The target is a TfoX N-terminal domain-containing protein from an unclassified Rhodococcus.

Target sequence: MAYDELLADRVRDILTDQESLREHKMFGGLAFLVRDKMVVCVGTGSRALLVRVDGVREPEYLQREGAHHAVMGRDRSMGEGWITVDADALANDTALEFWVAAALAYNASRAG

Starting binder sequence: SNAPFLADIFETLMAVVKPMKSEKEVKEFLEQELKENEGESKKLQKDLKKLAKKVIKEWKKLH

The two are predicted to dock like this:
């Protein structure tokens, strides 16, 4: 498996009650979608979680431990509202729940 | 209908390809994404191939 299956299980447990939950392989990882829109993607290595958040709030989210503006490859920015979170920062369930909740808040704001 | 799902996939692919500086790099990335989805239904695979072509077309407009 190319992605962190244990982290994916933890994310799945948090999202189990969400409407229209879907899992889809993407970016070498496992994307979780709620109401047909991506909330997080579980990857591999040290930048273990890609999170889609409100870009207006990105500066405040980037203050948290292990949070980085998402880049692909060496330094290719994915644009506003895309954050990666280090695996070390996600060992705590409270931290993982925070990031999933942040993604869900943005997802809910986009519900149409 | 898969239309909302495919629209969201388009947005996420555009976020990744937007900073890329060569069409070759974009095509290689999209080919890898399509290969990753060879286990999906034939309908979804066809839809993703169409989406990849749209991504390249839109990338060219930005660059």
């Amino acid at each position: 498996m190319a992605y962190d299956e244990l982290l994916a299980d933890r994310v799945r447990d948090i999202l189990t009650d969400q409407e229209s939950l879907r899992e889809h392989k993407m970016f070498g990882g496992l994307a979780f979608l709620v109401r047909d829109k991506m909330v997080v993607c579980v990857g591999t290595g040290s930048r273990a979680l890609l999170v889609r958040v409100d870009g207006v709030r990105e500066p405040e989210y980037l203050q948290r431990e292990g949070a980085h503006h998402a880049v692909m490859g060496r330094d290719r920015s994915m644009g506003e509202g895309w954050i990666t979170v280090d695996a070390d920062a996600l060992a705590n369930d409270t931290a993982l729940e925070f990031w999933v909740a942040a993604a869900l808040a943005y997802n809910a704001s986009r519900a149409g | 209908s898969n239309a909302p799902f495919l629209a969201d996939i388009f947005e996420t692919l555009m976020a990744v390809v937007k900073p890329m500086k060569s069409e070759k790099e974009v095509k290689e990335f999209l080919e890898q994404e399509l290969k990753e989805n060879e286990g999906e239904s034939k309908k979804l695979q066809k839809d993703l191939k169409k989406l990849a072509k749209k991504v390249i077309k839109e990338w060219k407009k930005l660059h």

Every structure and outcome here is computed rather than measured, and each effect comes from comparing predicted interfaces.

We begin with T to F at binder position 12. As a result, predicted affinity is lost. The threonine, on the first helix, nestles among the target's M26, F27, M38 and W82. The variant cannot be placed reliably, but a phenyl ring is probably too bulky for that space.

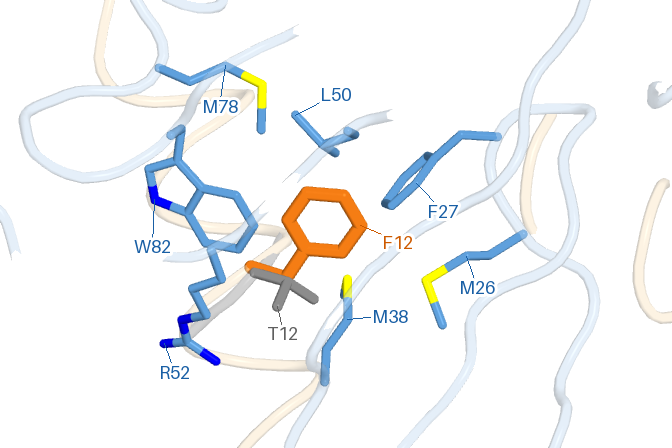
T to F at position 12 near target M26, F27, M38 and W82, with the old side chain gray, the new one orange and target residues blue. Dashes in these pictures mark polar contacts in a single prediction; the text goes by what most predictions agree on, which may be fewer bonds.

Next door, E to M at position 11 sharply lowers predicted binding. The glutamate forms salt bridges with the target's R52 and R110. How the variant sits is uncertain, but neutral methionine cannot pair with those charges, which likely explains the drop.

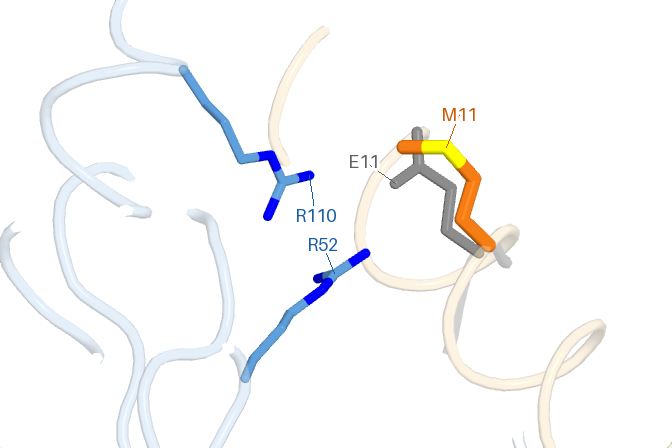
E to M at position 11, overlaid on the earlier pose, with target R52 and R110.

With F to Y at position 29, on the second helix, the modelled complex seems more loosely bound. The phenylalanine rests against the target's F27. We have no trustworthy pose for tyrosine, though its hydroxyl may be unwelcome in this greasy contact.

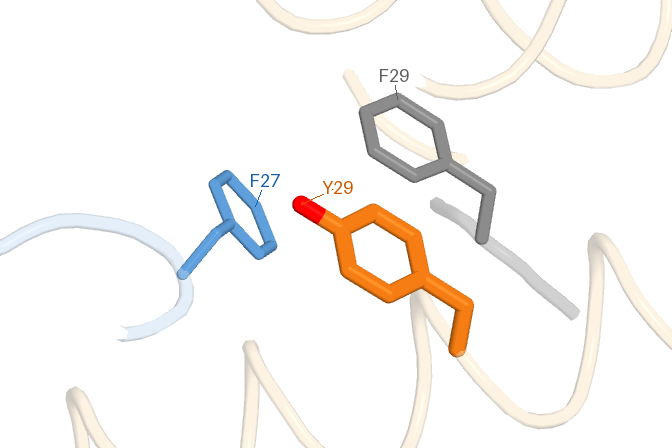
F to Y at position 29, beside target F27.

Versus the baseline, still our starting design, the variant with A to D at position 15 is predicted to bind about equally well. Alanine touches the target's M78 and W82, while aspartate hydrogen-bonds to W82. The binder's I9 also shifts from target M26 to H24. These trades seem to cancel, and we keep alanine.

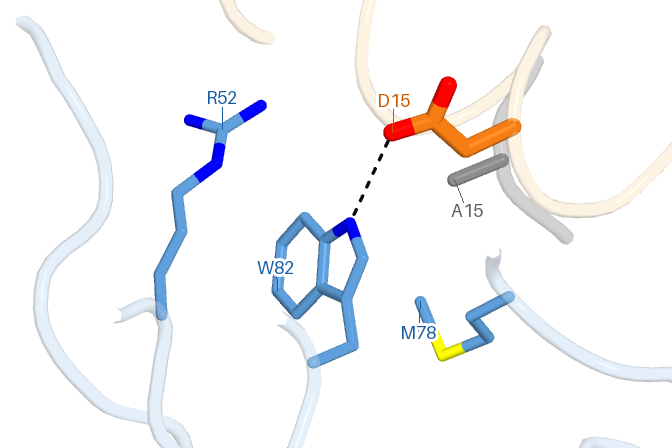
A to D at position 15, with target R52, M78 and W82.

Now take E to Y at position 11 together with A to Y at position 15. The binder is predicted to underperform the baseline badly, and its placement is unclear. Losing the salt bridges to the target's arginines again could be enough, but we cannot separate that from putting a large ring near target M78 and W82.

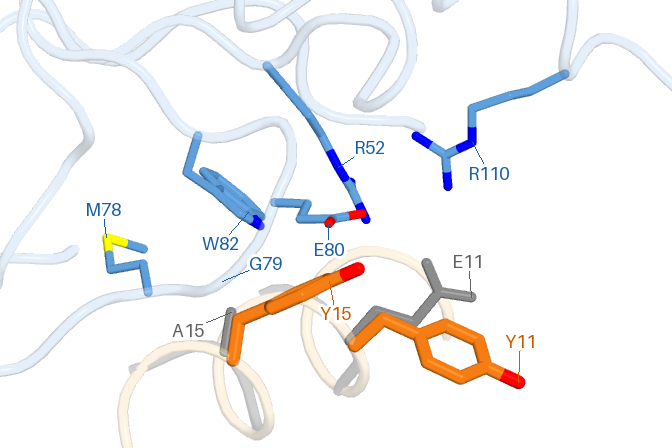
E to Y at position 11 and A to Y at position 15, overlaid on the earlier pose, with target R52, M78, W82 and R110.

When we change M to V at position 20, predicted affinity is neither gained nor lost. In this binder loop, methionine only grazes the target's R76, and valine leans on it more fully. That brings no evident benefit, so methionine stays.

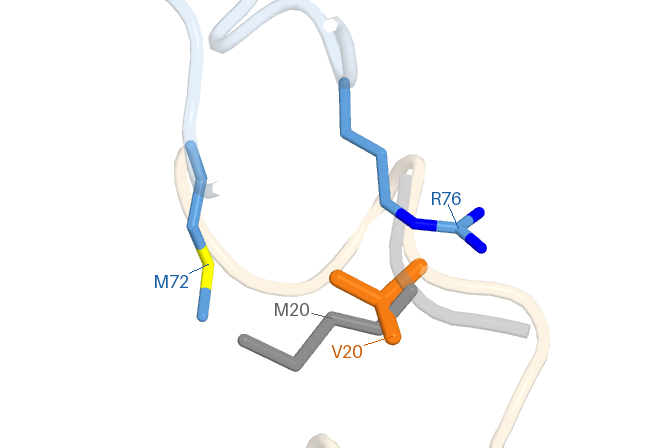
M to V at position 20, with target M72 and R76.

On the second helix, N to T at position 37 lowers predicted binding. The asparagine hydrogen-bonds to the target's H24. The new arrangement is uncertain, but threonine is shorter and branches close to the backbone, so its hydroxyl may not reach the same partner.

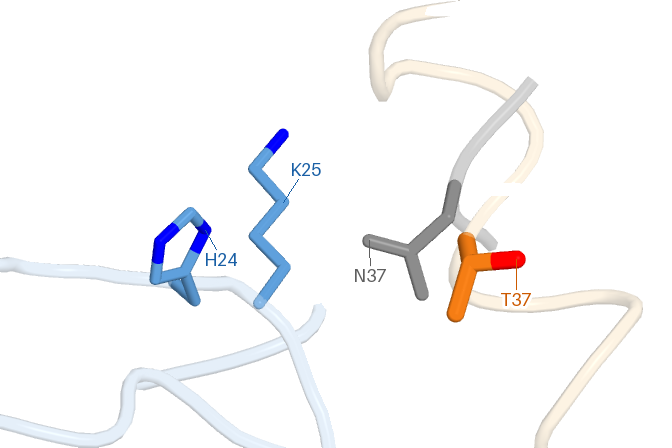
N to T at position 37, with target H24 and K25.

With A to F at position 15 and E to L at position 33, the modelled complex seems more loosely bound, and no dependable pose emerges. Phenylalanine adds bulk near the target's M78 and W82. Leucine cannot make the glutamate's hydrogen bond to the backbone of target F27. Either mutation could be responsible.

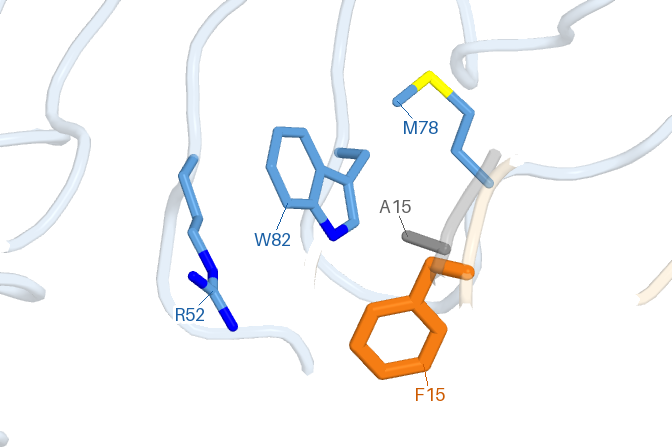
A to F at position 15, with target R52, M78 and W82.

The variant with T to N at position 12 is predicted to be a much weaker binder than the baseline. We cannot say where it settles, but asparagine would put a polar amide among the target's M26, F27, M38 and W82. Taken with the phenylalanine result, this suggests a site that needs both small size and some nonpolar surface.

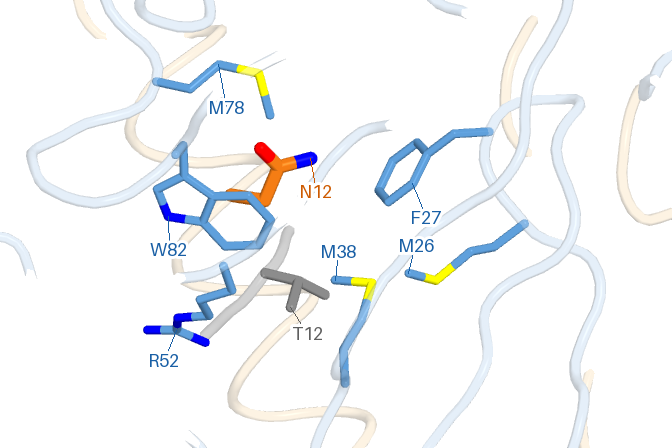
T to N at position 12, with target M26, F27, M38 and W82.

Next we assess E to M at position 36 with L to T at position 48, and the binder is predicted to underperform the baseline. The glutamate lies against the target's K25 and hydrogen-bonds to the backbone of G28, a bond methionine cannot supply. The leucine, on the third helix, just brushes target H24. With paired mutations and an uncertain pose, the cause stays open.

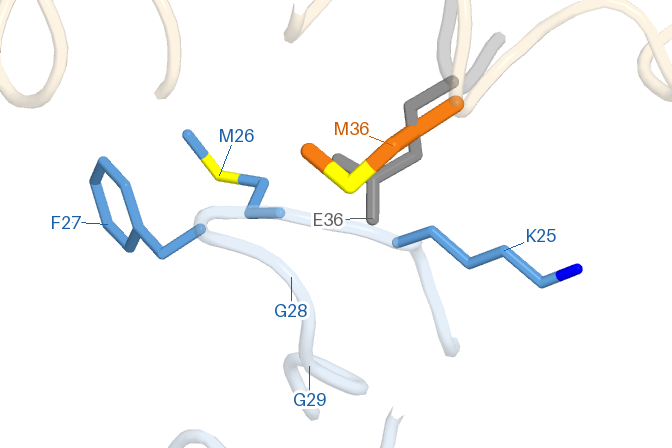
E to M at position 36, with the target stretch from K25 to G29.

As a result of E to Q at position 36, predicted affinity is gained. Glutamine keeps the contact with target K25 and the hydrogen bond to the G28 backbone, and it also touches M26. An amide can both donate and accept hydrogen bonds, which may suit this exposed backbone better than a carboxylate does. This becomes our baseline.

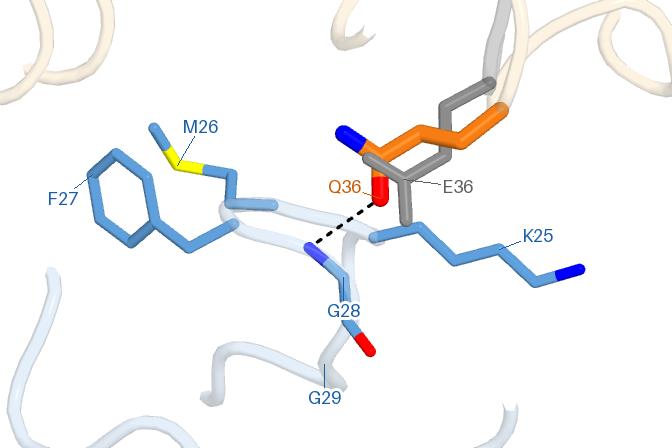
E to Q at position 36, with the target stretch from K25 to G29.

Back on the first helix, D to E at position 8 greatly raises predicted binding. Both acids touch the target's D36 and K37, hydrogen-bond to the M38 backbone and pair with R110. Glutamate gives up a salt bridge to R52 but adds packing against L33 and M38. Its extra methylene probably lets it fill the site while keeping its main polar anchors. We carry it forward.

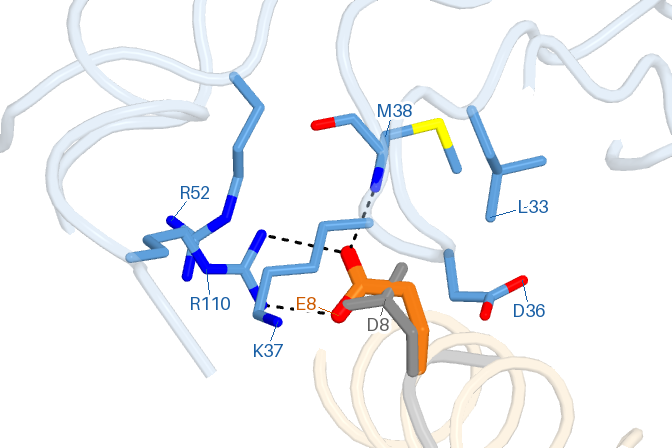
D to E at position 8, with target L33, D36, K37, M38, R52 and R110.

With Q to M at position 36, the modelled complex seems more loosely bound. In the current baseline, glutamine hydrogen-bonds to the target backbone at both M26 and G28. Methionine lies against K25, M26 and G28 but makes neither bond, so simply filling the space appears insufficient.

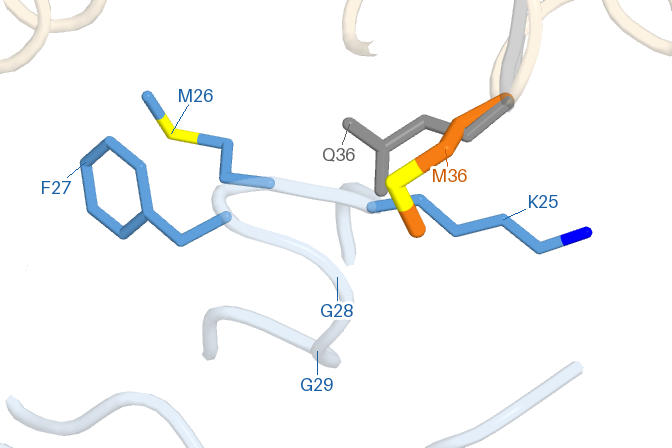
Q to M at position 36, with the target stretch from K25 to G29.

The variant with V to A at position 16 and P to N at position 19 is predicted to be the stronger binder. Alanine, on the first helix, still touches the target's F27 and M72 but lets go of M78. In the loop, asparagine trades proline's contact with target R76 for a hydrogen bond to the S77 backbone.

Elsewhere, binder K21 meets R76 and binder F29 reaches M72, while binder E33 leaves M26. The region may be settling into a better fit, though neither mutation can take the credit alone. Both join the baseline.

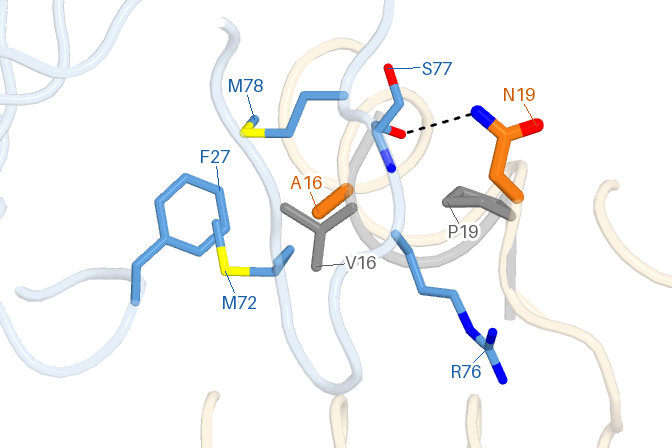
V to A at position 16 and P to N at position 19, with target F27, M72, R76, S77 and M78.

Now consider E to I at position 33, where the binder is predicted to fall far short of the baseline. Isoleucine still touches the target's F27 but loses the hydrogen bond to its backbone. On the first helix, binder T12 and L13 come away from target M26, and I9 from H24. New salt bridges from binder E8 and E11 to R52 apparently cannot compensate.

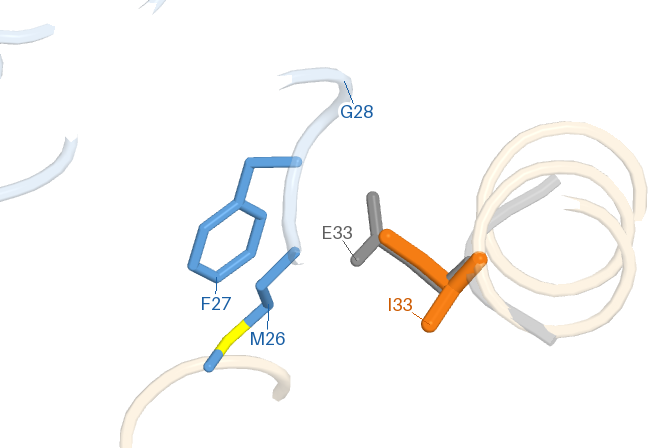
E to I at position 33, with target M26, F27 and G28.

After E to V at position 33, much predicted affinity is lost. Valine leaves target F27 and only skims M26, and the same first-helix contacts disappear, despite gains such as binder L13 reaching F27. Both substitutions suggest that the glutamate's bond to the target backbone helps hold the wider interface in register.

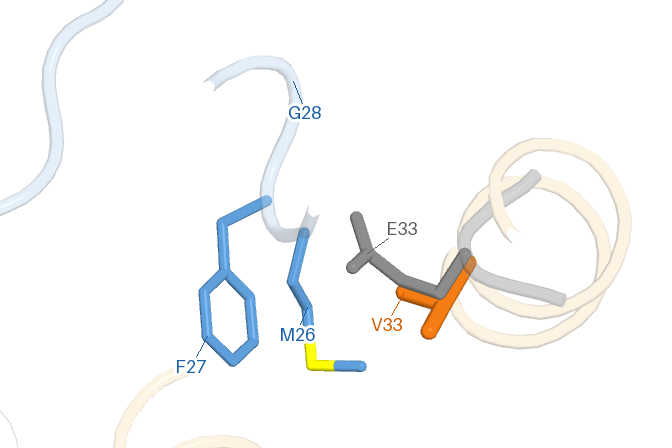
E to V at position 33, with target M26, F27 and G28.

Here we combine N to V at position 2 with E to Q at position 25, which lowers predicted binding. Valine loses the hydrogen bond to the target's R22. Glutamine, on the second helix, reduces a salt bridge with target R76 to a glancing contact, and binder K21 also leaves R76 as N19 meets it. Either lost polar link could account for the result.

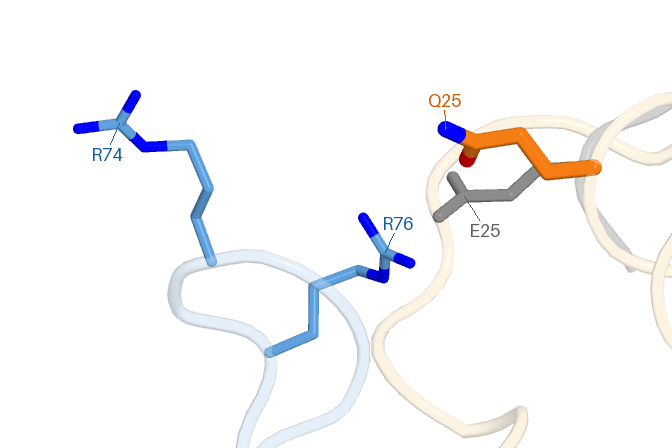
E to Q at position 25, with target R74 and R76.

With L to Y at position 13, the modelled complex seems just as tightly bound. Tyrosine keeps leucine's contact with the target's M26 and adds F27, while binder L48 loses touch with H24. There seems to be room for a ring but no net reward, so leucine stays.

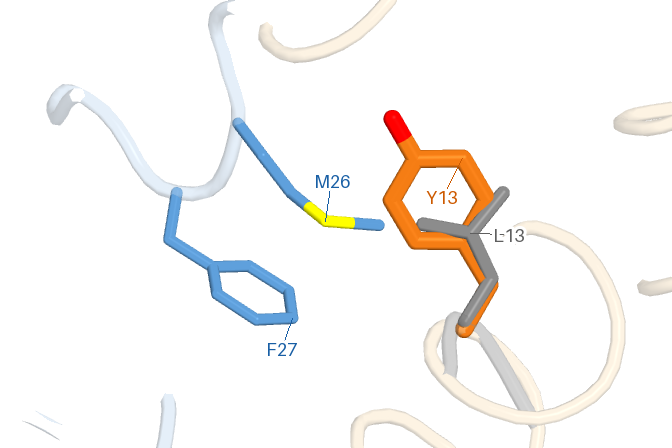
L to Y at position 13, with target M26 and F27.

The variant with A to V at position 16 and Q to E at position 36 restores those starting residues, and it is predicted to bind far more weakly than the baseline. Valine touches the target's M72 but not F27. Glutamate loses glutamine's backbone hydrogen bonds and hardly meets G28. Binder F29 also leaves F27, although I9 and L13 now reach it. The interface seems to rearrange, and we cannot divide the cost between the mutations.

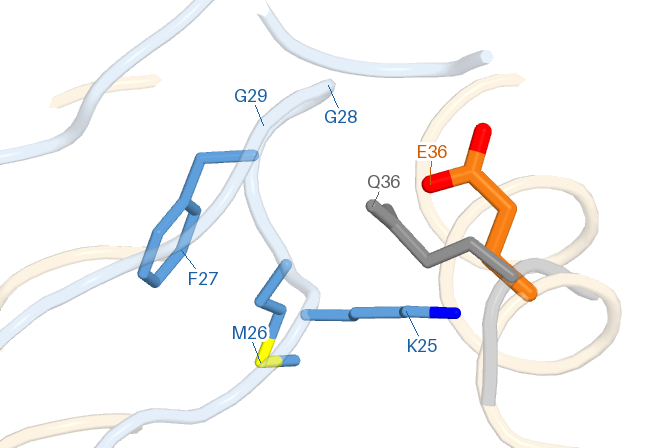
Q to E at position 36, with the target stretch from K25 to G29.

Our best design therefore carries D to E at position 8, V to A at position 16, P to N at position 19 and E to Q at position 36. Its interface is confidently modelled, and it is predicted to bind far better than the start.

Final binder sequence: SNAPFLAEIFETLMAAVKNMKSEKEVKEFLEQELKQNEGESKKLQKDLKKLAKKVIKEWKKLH

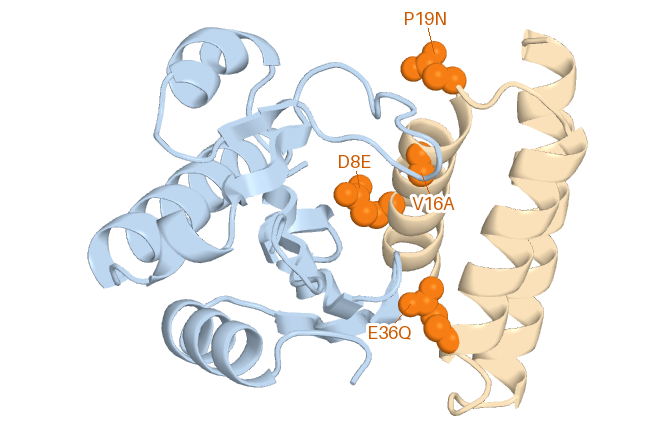
The whole final complex, with the target pale blue, the binder pale orange and side chains that differ from the start as orange spheres.

So what does this target want? The predictions favor a close nonpolar fit around its M26, F27 and W82, with a compact threonine at binder position 12 and phenylalanine at 29. They favor glutamates at 8 and 11 facing target R110, with the longer acid preferred at 8. Along the target backbone from K25 to G28, they favor hydrogen-bonding side chains: glutamate at 33, glutamine at 36 and asparagine at 37.

Alanine at 16 with asparagine at 19 is supported as a pair, as is keeping asparagine at 2 with glutamate at 25. Positions 13, 15 and 20 each tolerate a substitution without predicted gain. Above all, the predictions argue against a ring or an amide at 12, a hydroxyl on the ring at 29, and trading the polar anchors at 11, 33 or 36 for greasy side chains.